User: The target is a bacterial DUF4911 domain-containing protein, possibly just one domain of it, and the binder is an antibody Fv.

Target: METLKILYRIPSQYIAYLKTTIESYDGMAVVTTVDPQAALVELKVSPGCETLIHELLDHLTIYENIPLTRIVRPGPNQP

Starting binder: VH: EVQLQQSGTVLARPGASVKMSCEASGYTSTRNFIHWVKQRPGQGLEWIGAIHPESGVTSYIQKFKGKAKLTAVTSTTSVYMELSSLTNEDSAVYYCTLAEGLFLMLYWGQGTLVTVSA VL: EIVLTQSPVTLSVTPGDSVSLSCRASRDIRGVLHWFQQTSHESPRLLIKYASTLVSGIPSRFSGSGSGTDFTLSINSVETEDFGMYFCQQSYPPLFTFGGGTKLEIK

What is the site like?

Model: It is mostly helical. The heavy chain covers target Y25, in a loop, and the helix residues L52, E55 and L56. The light chain meets target Y17, T21, S24, Y63 and E64, and both chains reach target H59. Numbering is sequential along each chain. All structures and changes in binding here are computed, not measured.

User: The best design so far is the reference. In the first trial, is heavy-chain F33V+H52Y+L102P+F103S expected to enhance or reduce affinity?

Model: It is expected to reduce it greatly. In the reference, heavy-chain F33, H52 and L102 gather around target L52, while F103 lies against target Y25, L56 and H59. The variant has no reliable pose. Lost hydrophobic bulk is a plausible cause, but no single mutation can be blamed.

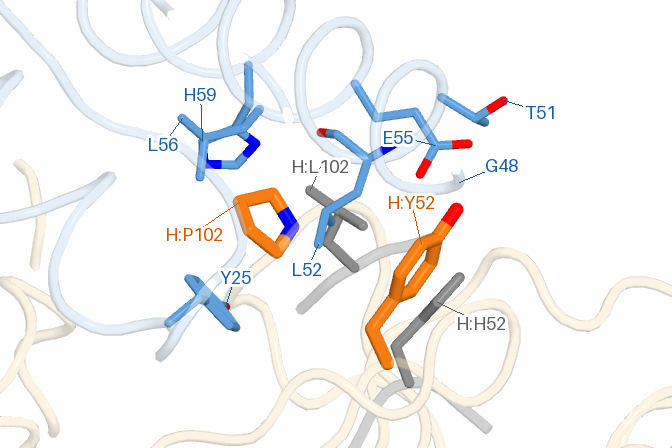
Heavy-chain L102P+H52Y near target Y25, L52, E55 and L56, with old side chains gray, new ones orange and target residues blue. These views use one predicted model apiece and draw its polar contacts as dashes; only those that persist from model to model count as bonds in the text.

User: True or false: with heavy-chain F33K+S59E and light-chain Y50G+Y92F, binding falls below the reference?

Model: True, predicted binding is far weaker. Heavy-chain F33K puts a charge where a ring met target Y25 and L52, and light-chain Y50G removes the ring beside target Y63. Either could hurt, but the variant's placement is too uncertain to say.

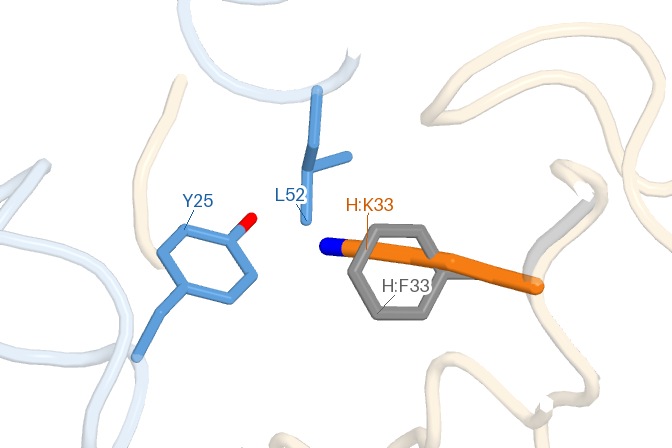
Heavy-chain F33K, laid onto the reference pose, beside target Y25 and L52.

User: Does heavy-chain S59Y with light-chain R30Y undermine what the reference does well?

Model: Yes, it severely undermines predicted binding. Heavy-chain S59 sits against target Y25, and light-chain R30 hydrogen-bonds to the backbone of target E64. Tyrosines might crowd the former spot and forfeit the bond, though no dependable pose confirms this.

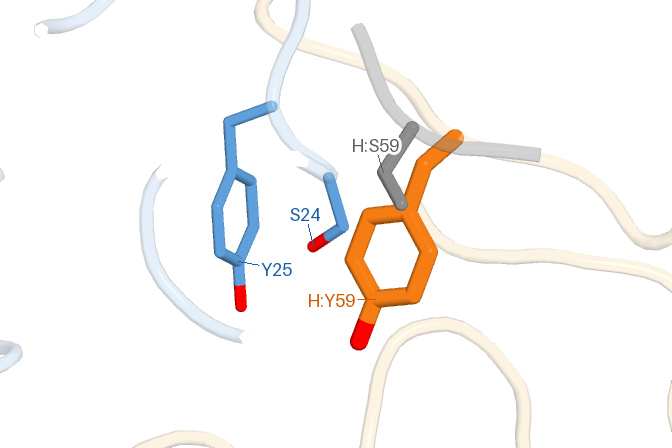
Heavy-chain S59Y with target S24 and Y25.

User: Good or bad for binding: light-chain Y92M?

Model: Good, by prediction, and it becomes the reference. This CDR-L3 tyrosine touched target Y17 and E64, whereas methionine keeps only E64. Next door, light-chain P93 gains contact with target L56, and light-chain P94 with target Y25. The flexible side chain may let this proline-containing loop settle differently.

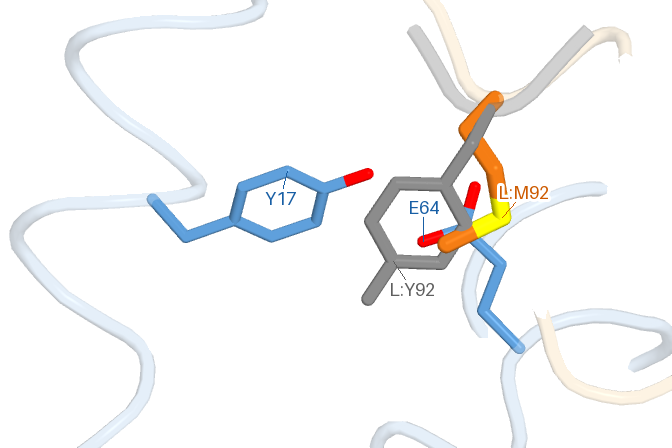
Light-chain Y92M with target Y17 and E64.

User: Estimate whether heavy-chain F33Y improves, impairs or maintains binding.

Model: It likely impairs it, by prediction. Both rings rest against target Y25 and L52, so the contacts offer little explanation, although light-chain P94 loses target T21. The added hydroxyl may be unwelcome in this largely nonpolar spot.

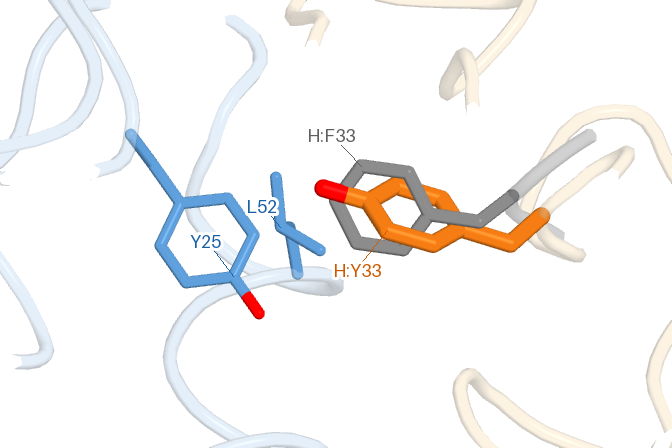
Heavy-chain F33Y with target Y25 and L52.

User: Give a verdict on light-chain P93A+L95H: tighter, looser or the same?

Model: Tighter, as modelled, and both mutations carry forward. Light-chain P93 lay against target T21, L56 and H59, whereas A93 makes backbone hydrogen bonds to target Y17 and E64. Light-chain H95 only grazes target S24, where leucine had no steady contact. Hydrogen bonds also appear from heavy-chain S59 to target S24 and from light-chain S91 to target H59. Replacing proline frees a backbone NH, which may help, but the trial does not separate the mutations.

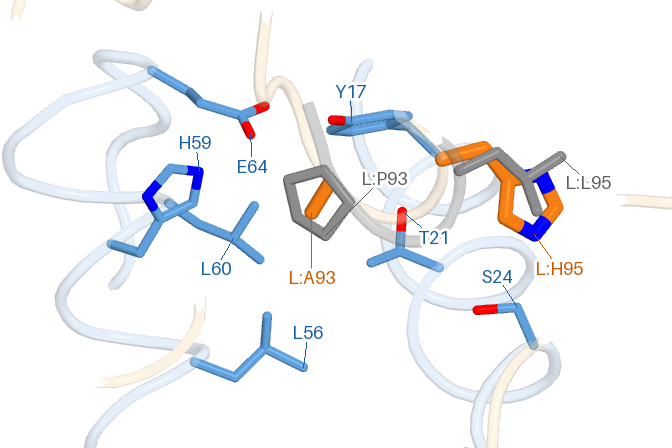
Light-chain P93A+L95H with target Y17, T21, S24, H59 and E64.

User: Is heavy-chain F33Y+S59L+L102A+F103V expected to enhance or reduce affinity?

Model: A large reduction is expected, with no trustworthy pose. The set repeats the unfavorable F33Y and shrinks the CDR-H3 side chains covering target L52, L56 and H59, which plausibly leaves that helix poorly covered.

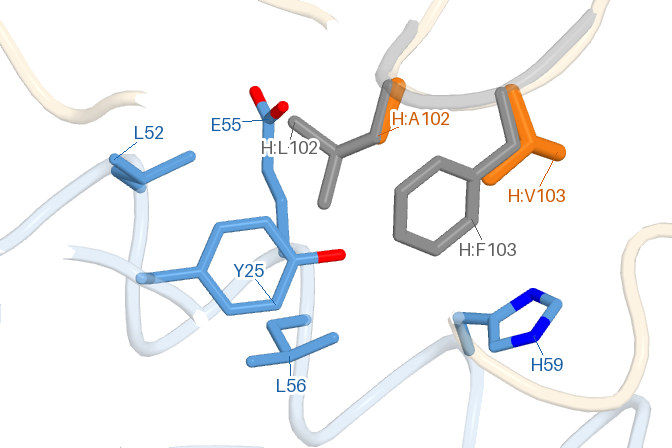
Heavy-chain L102A+F103V, laid onto the reference pose, near target Y25, L52, L56 and H59.

User: True or false: heavy-chain S55R with light-chain Y50D binds less well than the reference?

Model: True, it is predicted to bind less well. Heavy-chain S55 only brushed target G48, C49 and L52, while arginine hydrogen-bonds to the G48 backbone. However, light-chain D50 scarcely reaches target Y63, which tyrosine leaned against, and heavy-chain L102 loses target L52. The lost packing may outweigh the new bond.

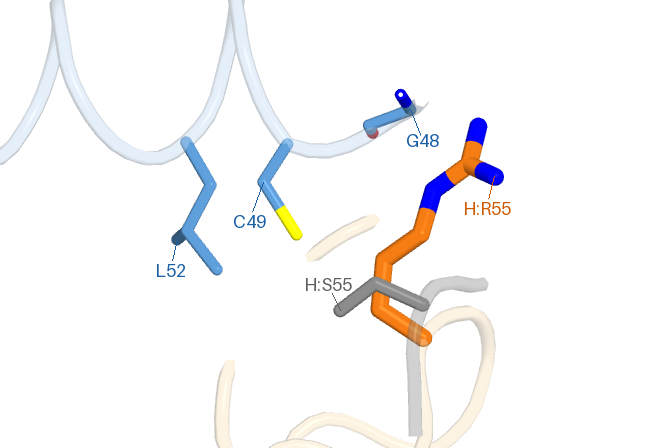
Heavy-chain S55R with target G48, C49 and L52.

User: Does heavy-chain S59K+F103L with light-chain S91N+A93G undermine the reference?

Model: No, it builds on it, with better predicted binding, and becomes the reference. Heavy-chain K59 hydrogen-bonds to target S24 and touches Y25, much as serine did. Heavy-chain L103 keeps target H59 but gives up Y25 and L56. Light-chain N91 and G93 preserve the backbone bonds to target H59, Y17 and E64.

Nearby, heavy-chain L102 gains target Y25, though it and heavy-chain V57 leave target L52. Light-chain V32 gains target H59, and light-chain P94 trades target S24 for T20. The benefit may lie in this overall reseating, and no mutation can be credited alone.

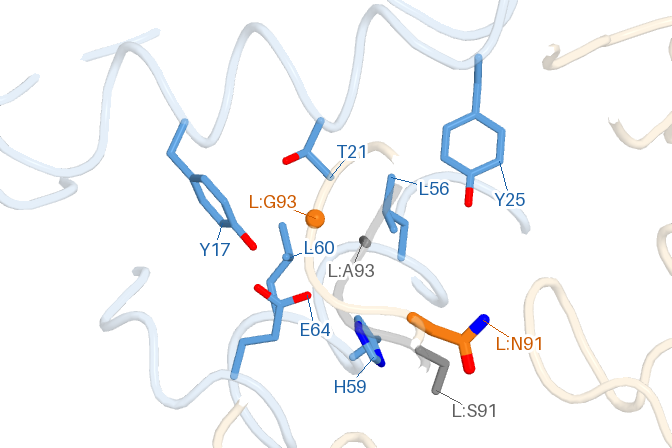
Light-chain A93G+S91N with target Y17, T21, H59 and E64.

User: Good or bad for binding: light-chain R30K?

Model: Neither, as computed, so the reference keeps arginine. Lysine still lies against target E64 but lacks the hydrogen bond to its backbone, suggesting that this bond contributes little.

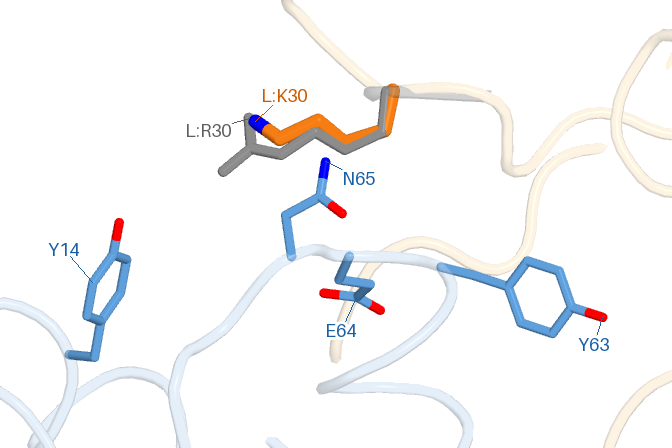
Light-chain R30K with target Y14, Y63, E64 and N65.

User: Estimate whether heavy-chain F33W+L102E improves, impairs or maintains binding.

Model: It is predicted to impair it severely. Heavy-chain W33 retains target Y25 and L52. Heavy-chain L102 touched target Y25, E55 and L56, with a backbone bond to E55, but glutamate keeps only Y25, to which it hydrogen-bonds. An acid probably suits this hydrophobic patch beside target E55 poorly, though tryptophan's bulk may also matter.

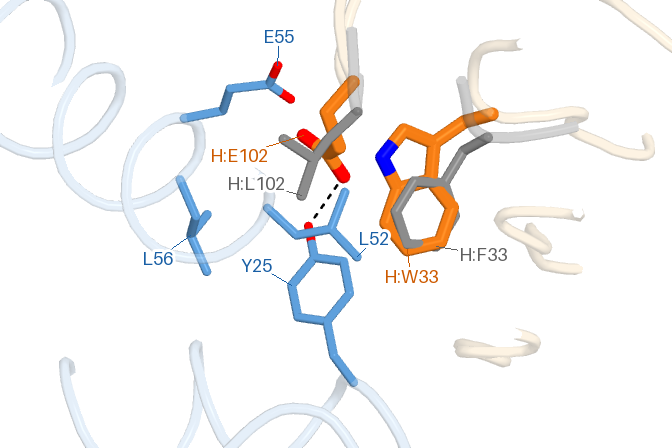
Heavy-chain L102E+F33W with target Y25, L52, E55 and L56.

User: Your verdict on light-chain V32N+G93Y: tighter, looser or the same?

Model: Looser, as modelled. Light-chain N32 gains a hydrogen bond to the backbone of target Y63 but loses valine's contact with target H59. Light-chain Y93 spreads over target Y17, T20 and T21 without glycine's backbone bonds to Y17 and E64. A large side chain may hold the loop's backbone away, although either mutation could be responsible.

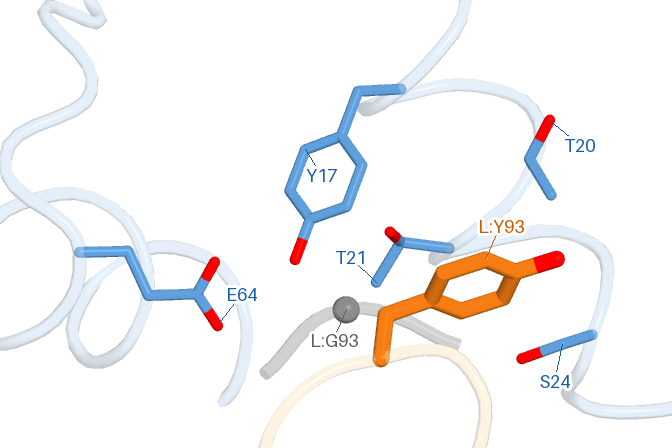
Light-chain G93Y with target Y17, T20, T21 and E64.

User: Is heavy-chain F33M with light-chain Y50R expected to enhance or reduce affinity?

Model: It is expected to do neither, and the reference stays. Heavy-chain M33 meets target Y25 and L52 as phenylalanine did, and light-chain R50 takes over tyrosine's contact with target Y63. Long side chains can apparently stand in for these rings, at least together.

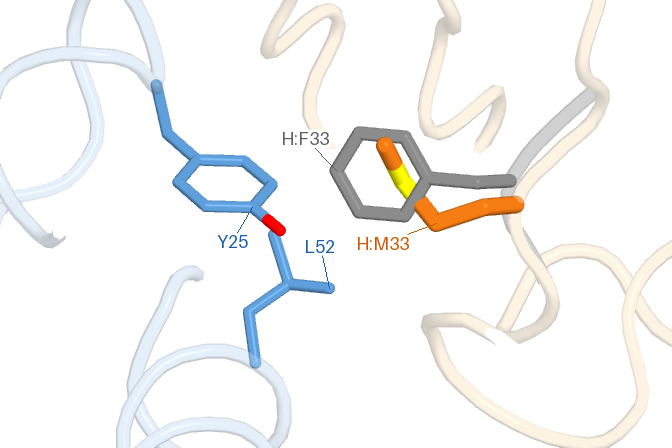
Heavy-chain F33M with target Y25 and L52.

User: True or false: heavy-chain S55Q+T58N+L102D+L103F no longer matches the reference?

Model: True, computed binding is much weaker. In the heavy chain, Q55 sits more firmly against target G48, C49 and L52, N58 keeps the backbone bond to target D26, and F103 regains target L56. But D102 loses leucine's contacts and brings a negative charge close to target E55. Repulsion and lost packing there are the likeliest causes, though not isolated.

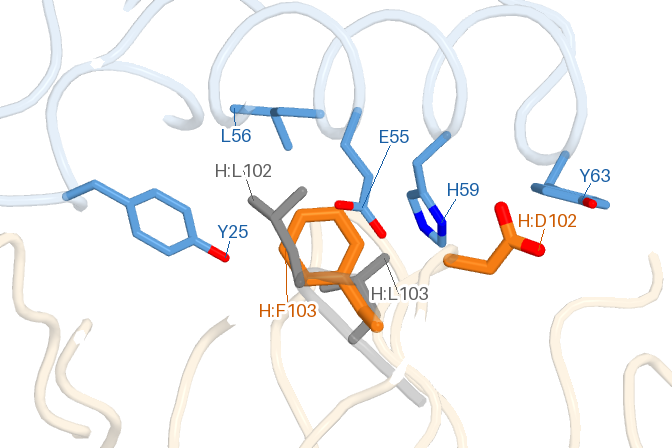
Heavy-chain L102D+L103F, with the old binder laid onto the new pose, near target Y25, E55, L56 and H59.

User: Does light-chain M92Y undermine the reference?

Model: No, predicted binding keeps pace, and the reference retains methionine. Tyrosine keeps target E64 and recovers Y17. Methionine's earlier advantage may have depended on the surrounding loop, which has since changed.

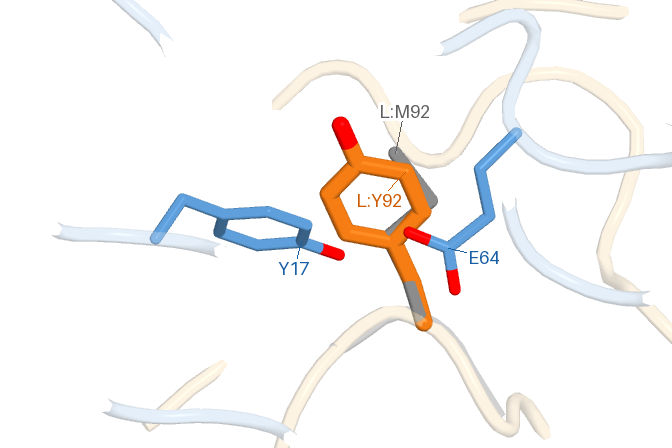
Light-chain M92Y with target Y17 and E64.

User: Which design is best overall?

Model: The one carrying heavy-chain S59K+F103L and light-chain S91N+Y92M+P93G+L95H. It is predicted to bind far better than the start, with a confidently modelled interface.

Final binder: VH: EVQLQQSGTVLARPGASVKMSCEASGYTSTRNFIHWVKQRPGQGLEWIGAIHPESGVTKYIQKFKGKAKLTAVTSTTSVYMELSSLTNEDSAVYYCTLAEGLLLMLYWGQGTLVTVSA VL: EIVLTQSPVTLSVTPGDSVSLSCRASRDIRGVLHWFQQTSHESPRLLIKYASTLVSGIPSRFSGSGSGTDFTLSINSVETEDFGMYFCQQNMGPHFTFGGGTKLEIK

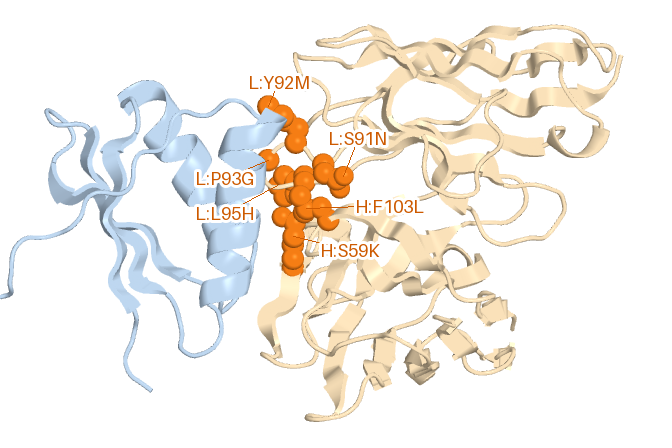
The final complex, with the target pale blue, the binder pale orange and side chains that differ from the start as orange spheres.

User: What does this target want from a binder?

Model: In the heavy chain, the predictions favor nonpolar cover for target Y25, L52, L56 and H59: phenylalanine or possibly methionine at 33, leucine at 102, and leucine or phenylalanine at 103. Alongside, heavy-chain K59 hydrogen-bonds to target S24, and the backbone at heavy-chain 58 pairs with target D26.

In the light chain, they favor glycine or alanine at 93, with backbone bonds from there to target Y17 and E64, and from 91 to target H59. Light-chain V32 and a sizeable side chain at 50 cover target Y63. Light-chain 30 accepts arginine or lysine, and 92 accepts methionine or tyrosine in the final loop.

The predictions disfavor tyrosine at heavy-chain 33. On evidence from combined mutations only, they also argue against acids at heavy-chain 102, small residues at heavy-chain 102 and 103 or light-chain 50, and bulk at light-chain 93.